# Minibinder mutations against a VapC family toxin

A proline sits just past the end of a glutamate-rich helix, beside a patch of nonpolar side chains. It marks the site examined here on a type II toxin-antitoxin system VapC family toxin from a Candidatus Pacearchaeota archaeon.

Target sequence: MEKVVRKICLDTDVLINMARDDSRTKEAIEAFDADFYTTTVNVFELWQGHRNGEETMELLEPLIKVGFDEKSAFTAGDIQRNLFNKGDVLDFRDLFIGAVCIRHDLELLTFNLKHFGRLKRFGLKLVRT

Starting 64-residue minibinder: SKRTTRFFARLFLRILRRRAARGEPDRAMVERVLRIFARYPEFLTPEEQAELERLMDEVDDEAQ

Folding the sequences together gives this model.
């Protein structure tokens, strides 16, 4: 039987709560048997807003980082074209993170369910908490 | 921030234990845990070090 390892991507808001030692966030993550990821878009967001570079690097160190690659860019472009044709637009941040997760088959853990929920029909998997 | 790193190190070790108990060691996860404990040896008790060494041996056997 082939084993299945869950791949969970931690969004920036989740990582910030981890840095703040939020017990509910830590308990939710602790319950998963998974490999933990974040995207280079999330790295950018944390780095541009950091108050302490060493703390930010320590927060990111345990996570597998996935880049916004060419295939993710095509995926993001296809999604935004579809949304735009329906009179909708998703912020680039949410769009790029979602596209990386879709392309690399990552489940996304985020508190921003309203925005990312719009990507479920494009294949984005959201972690239940 | 050592607190967050310690949290993940302990979580990853727990995950490795569960996977080993199911006969499902994961070389990538073992290597990641080893890298963390190499940088933070103070997180490792002697019992946990012995356990990690056994998990390393199991992964190496599976690679053969």

The structures and binding effects described here, however plausible, were computed rather than measured.

The binder's first helix lay across that proline, target Pro62, and nearby Met18 and Phe36, while binder arginines met the surrounding acidic residues. All mutations were made in the binder, each time starting from the running best.

## Phe8Val + Arg19Lys + Arg39His

With these mutations in place, the target was predicted to be engaged worse than by the starting design, which was retained. Binder Phe8 had rested against target Leu10, Met18, Pro62 and Leu63, and both arginines had formed salt bridges. The mutant could not be placed reliably, and no single mutation could be blamed.

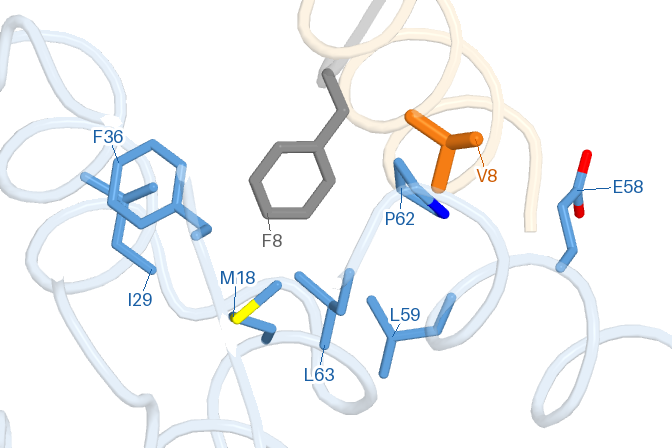
Phe8Val, with the old side chain gray, the new one orange and target residues, including Met18, Phe36 and Pro62, blue. The close-ups each come from a single predicted structure, whose polar contacts are dashed; the text goes by what most predictions agree on, which may be fewer bonds.

## Glu62Ala

After Glu62Ala, computed affinity was about level with the running best, and the mutation was not kept. Neither side chain at this third-helix position made lasting contact with the target.

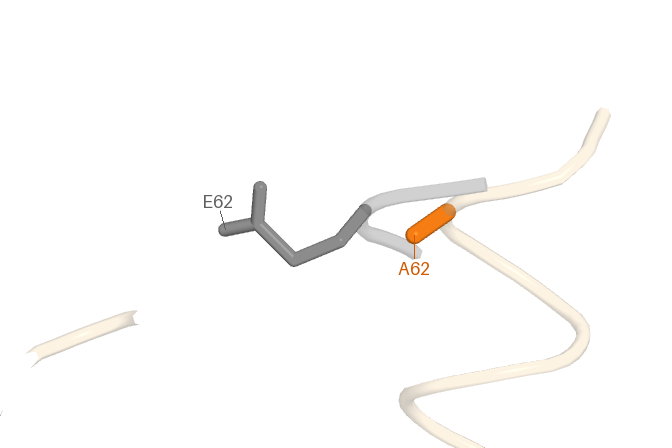
Glu62Ala, with no target residue near enough to be drawn.

## Phe12Met + Arg39Lys

With this pair, the binder was predicted to bind more tightly, and the design became the running best. In the first helix, Phe12 had leaned on target Phe36 and Pro62. Met12 only grazed Pro62, while binder Phe8 now reached Phe36. In the second helix, Lys39 kept the salt bridge to target Glu61. Removing one ring may have let its neighbor settle better, although neither mutation was tested alone.

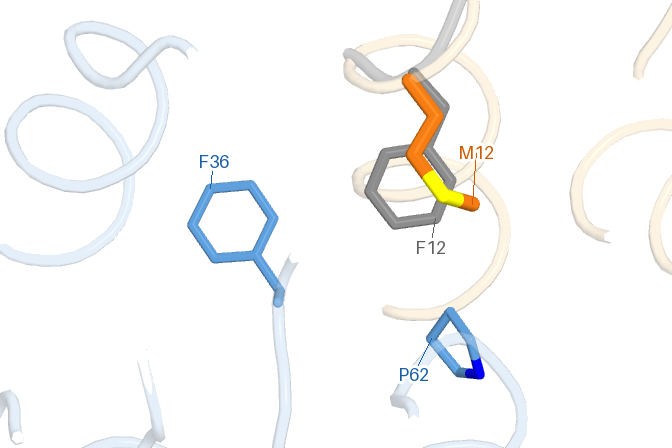
Phe12Met beside target Phe36 and Pro62.

## Arg14Lys + Met29Asp + Arg32Gln

Relative to the running best, this set was predicted to disfavor complex formation and was dropped. Binder Lys14 still paired with target Glu30, and position 29 traded packing on target Asp35 for a salt bridge to Lys3. Binder Gln32 scarcely reached target Ile64, where arginine had rested. The lost packing may have outweighed the new charge pairing.

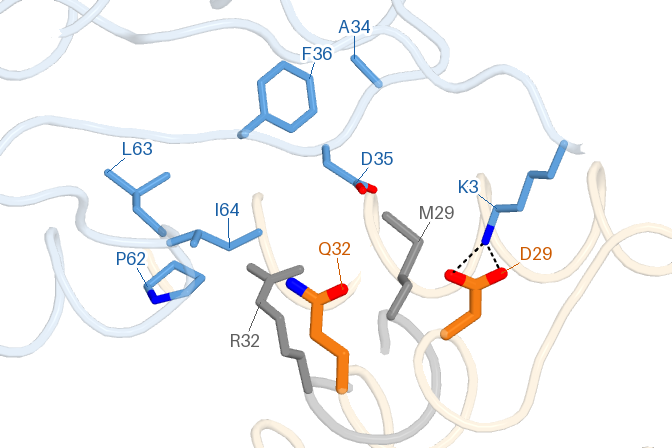
Arg32Gln and Met29Asp near target Lys3, Asp35 and Ile64.

## Asp26Asn

With Asp26Asn, modelled affinity fell, so aspartate stayed. The mutation removed a negative charge from a binder loop close to target Asp35, and binder Tyr40 gained contact with target Glu58. Both changes looked helpful, leaving the loss unexplained.

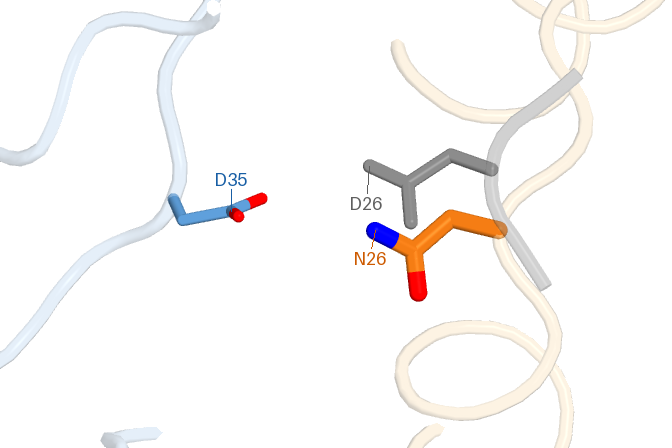
Asp26Asn beside target Asp35.

## Leu11Ala + Glu24Asp + Arg32Met

Predicted binding under these mutations was severely impaired, and they were discarded. Binder Leu11 had nestled against target Ile29, Glu30 and Phe36, while binder Glu24 and Arg32 had touched target Lys3 and Ile64, respectively. No dependable pose emerged. Shortening the leucine plausibly left a cavity, but its effect was not isolated.

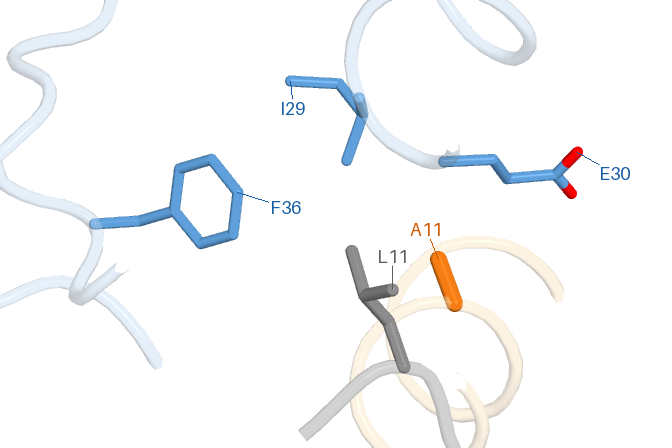
Leu11Ala with target Ile29, Glu30 and Phe36.

## Thr5Asp

With Thr5Asp in place, modelled engagement was far worse than for the running best, which stood. Binder Thr5, early in the first helix, had hydrogen-bonded to the backbone of target Glu58. The mutant's placement was uncertain, but repulsion from target Glu58 and Glu61 was a likely cause.

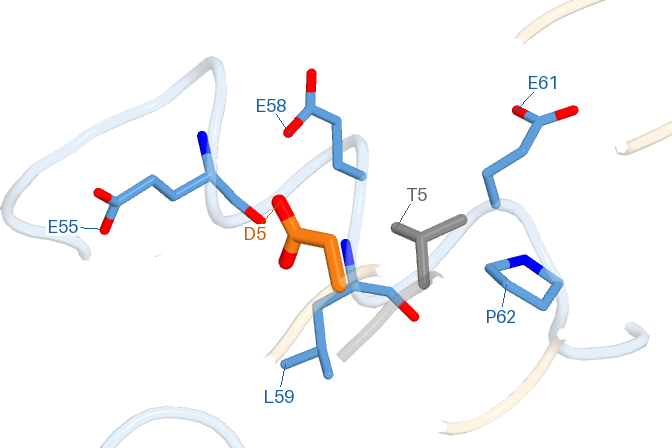
Thr5Asp near target Glu55, Glu58, Glu61 and Pro62.

## Arg22Gln

After Arg22Gln, predicted affinity roughly matched the running best, and arginine was retained. Glutamine gave up a salt bridge to target Asp33 but also escaped the like charge of target Lys3. The two effects may have cancelled.

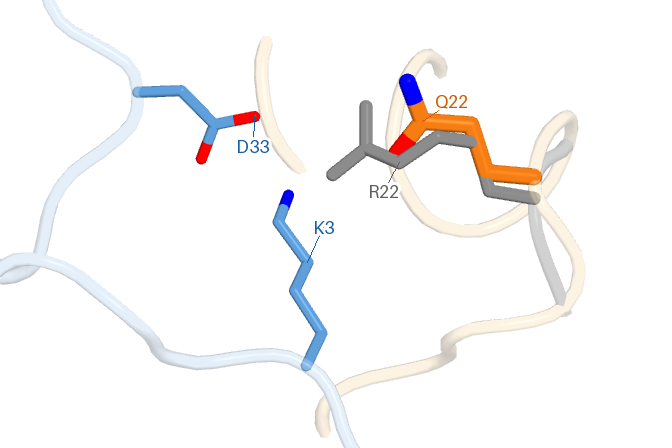
Arg22Gln with target Lys3 and Asp33.

## Phe8Ala + Ile15Val + Lys39Val

With these mutations, the modelled binder appeared to bind about as tightly, and they were not carried forward. The pose changed, however. Binder Ala8 met target Glu58 instead of the nonpolar patch, position 15 moved from target Asp33 to Pro62, and position 39 lost its salt bridge. The tie therefore did not show that Phe8 was dispensable in the original arrangement.

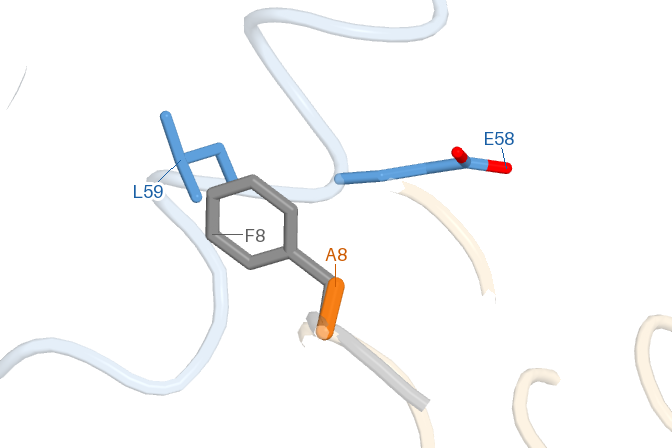
Phe8Ala near target Glu58 and Leu59, with the old binder laid onto the new pose.

## Thr5Leu

Thr5Leu was predicted to favor complex formation and joined the running best. Leucine exchanged the backbone hydrogen bond for packing against target Glu58, Glu61 and Pro62. Together with the aspartate result, this suggested that the position suited a nonpolar side chain able to cover the proline ring and the glutamates' carbon stems.

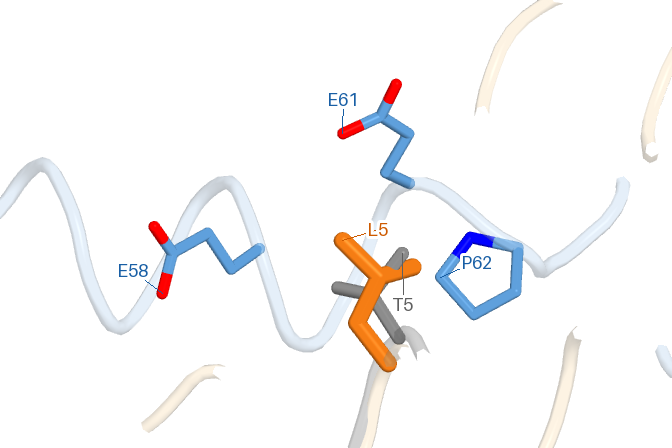
Thr5Leu with target Glu58, Glu61 and Pro62.

## Lys2Arg + Arg17Ala + Phe43Leu

With this trio, computed affinity rose, and all three were kept. Binder Lys2 had paired with target Glu58, whereas Arg2 bridged both Glu54 and Glu58, as its broad guanidinium group allows. Binder positions 17 and 43 stayed off the interface, though Tyr40 gained packing on target Glu58 and Glu61. The added salt bridge may have helped, but indirect effects could not be excluded.

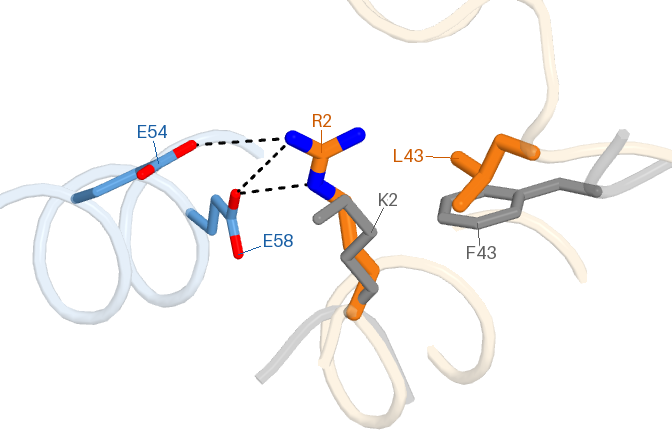
Lys2Arg and Phe43Leu with target Glu54 and Glu58.

## Phe7Val + Phe8Tyr + Met12Arg

Binding under this set was predicted to be greatly impaired, and it was dropped. Binder Phe7 had covered target Met18, Lys26, Ile29 and Glu30, while Phe8 had filled the nonpolar patch. No trustworthy pose remained. Losing a ring, burying a hydroxyl or adding a charge near target Pro62 could each have contributed.

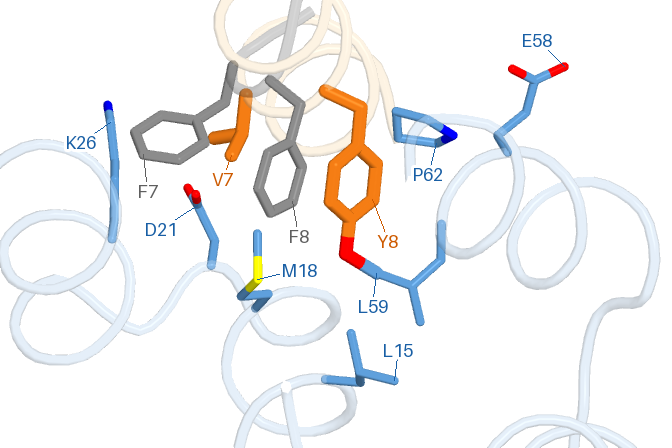
Phe8Tyr and Phe7Val near target Met18, Lys26, Leu59 and Pro62.

## Arg3Ile + Phe7Met + Arg19Gly

With these in place, the target was expected to be engaged far worse, so the running best stood. Binder Ile3 only brushed target Asp21, and Met7 lacked the ring's contact with target Ile29. Binder Gly19 surrendered salt bridges to target Asp33 and Asp35, and binder Arg14 and Arg22 lost theirs too. Glycine may also have destabilized the first helix.

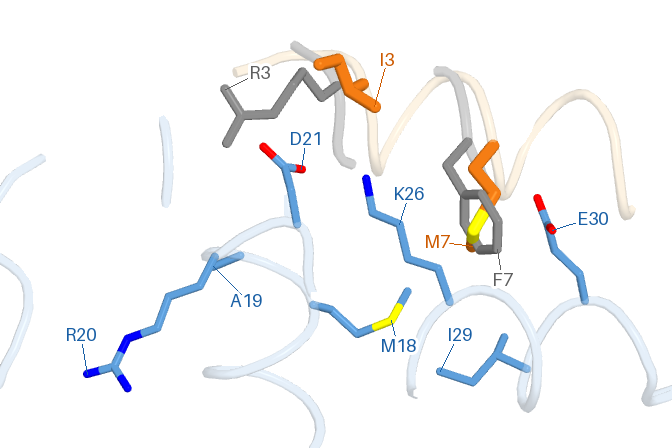
Phe7Met and Arg3Ile near target Met18, Asp21, Lys26 and Ile29.

## Arg22Glu + Glu24Ile + Asp26Tyr

After these mutations, predicted affinity was on a par with the running best, and none was adopted. Binder position 22 switched its salt bridge from target Asp33 to Lys3, Ile24 kept contact with that lysine, and Tyr26 found no stable partner. This edge of the interface seemed tolerant, although opposing effects could have been hidden.

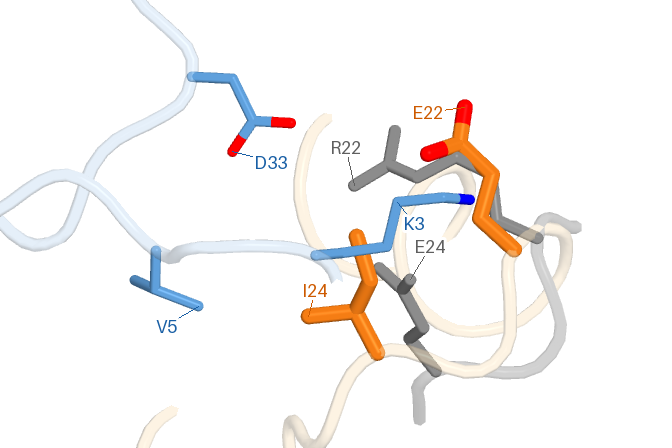
Arg22Glu and Glu24Ile with target Lys3, Val5 and Asp33.

## Arg18Leu + Ile36Thr + Tyr40Arg

Relative to the running best, this design was predicted to strongly disfavor complex formation and was set aside. Binder Leu18 lost a glancing contact, and Thr36 put a polar group against target Glu61 and Pro62. Binder Arg40 paired with target Glu54 and Glu58, already partners of binder Arg2, while binder Arg2, Thr4 and Leu5 each lost some packing. Crowding around those glutamates was one possible cause.

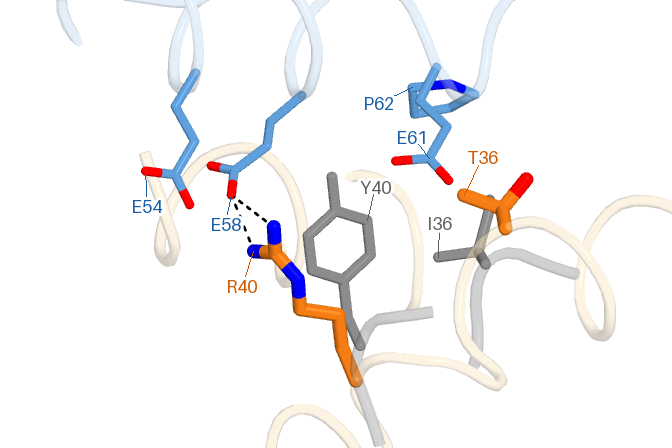
Tyr40Arg and Ile36Thr with target Glu54, Glu58, Glu61 and Pro62.

## Arg3His + Thr4Val + Phe37Trp

With these mutations, modelled affinity rose, and the design became the running best. Binder His3 stayed against target Asp21 and hydrogen-bonded to the backbone of Met18 and Ala19. Binder Val4 lost threonine's hydrogen bond to target Met18 but kept its packing on Met18 and Leu59. Binder Trp37 made no persistent target contact. Histidine may have taken over the polar role while valine suited the nonpolar surface, though their contributions were not separated.

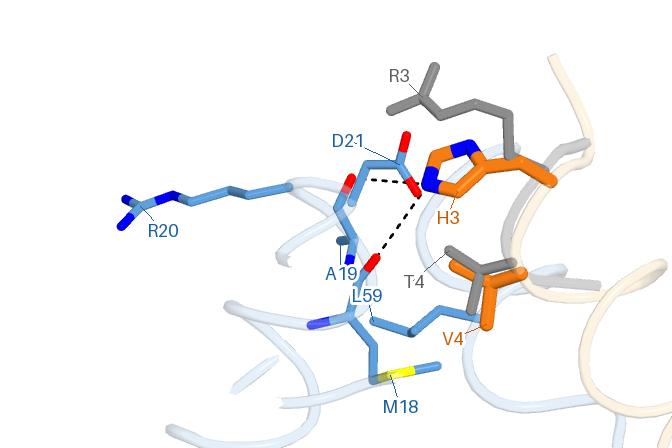
Thr4Val and Arg3His near target Met18, Ala19, Asp21 and Leu59.

## The resulting design and what the predictions favored

The best design overall carried Lys2Arg + Arg3His + Thr4Val + Thr5Leu + Phe12Met + Arg17Ala + Phe37Trp + Arg39Lys + Phe43Leu. It was predicted to bind far better than the start, with a confidently modelled interface.

Final sequence: SRHVLRFFARLMLRILARRAARGEPDRAMVERVLRIWAKYPELLTPEEQAELERLMDEVDDEAQ

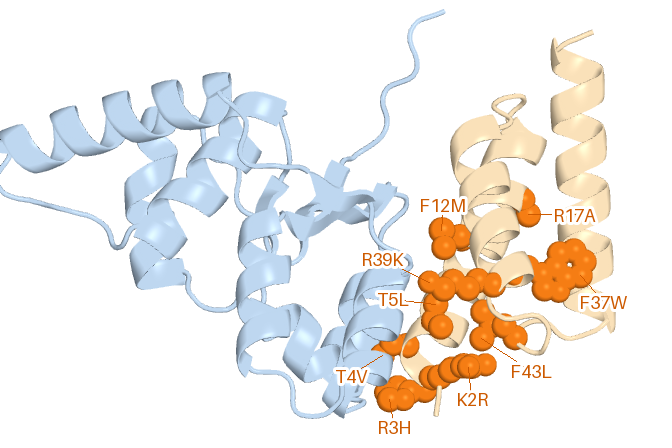
The final complex, with the target pale blue, the binder pale orange and side chains that differ from the start as orange spheres.

The predictions favored a nonpolar face on the binder's first helix, with aromatic Phe7 and Phe8 flanked by aliphatic Val4, Leu5 and Leu11, covering target Met18, Ile29, Phe36 and Pro62. Of the retained mutations, only Thr5Leu was tested alone. The better designs also had a flexible methionine at binder position 12 and a hydrogen-bonding histidine at position 3.

Around that face, they favored positive side chains: binder Arg2 for target Glu54 and Glu58, Arg14 for target Glu30, Arg19 for target Asp33 and Asp35, and Lys39 for target Glu61.

They argued directly against aspartate at binder position 5 and asparagine at 26. Less certainly, because the mutations came in groups, they argued against shrinking Phe7 or Leu11, replacing Phe8, putting glycine at 19, or combining a polar residue at 36 with arginine at 40. Added salt bridges did not reliably improve predicted binding when packing was lost alongside them.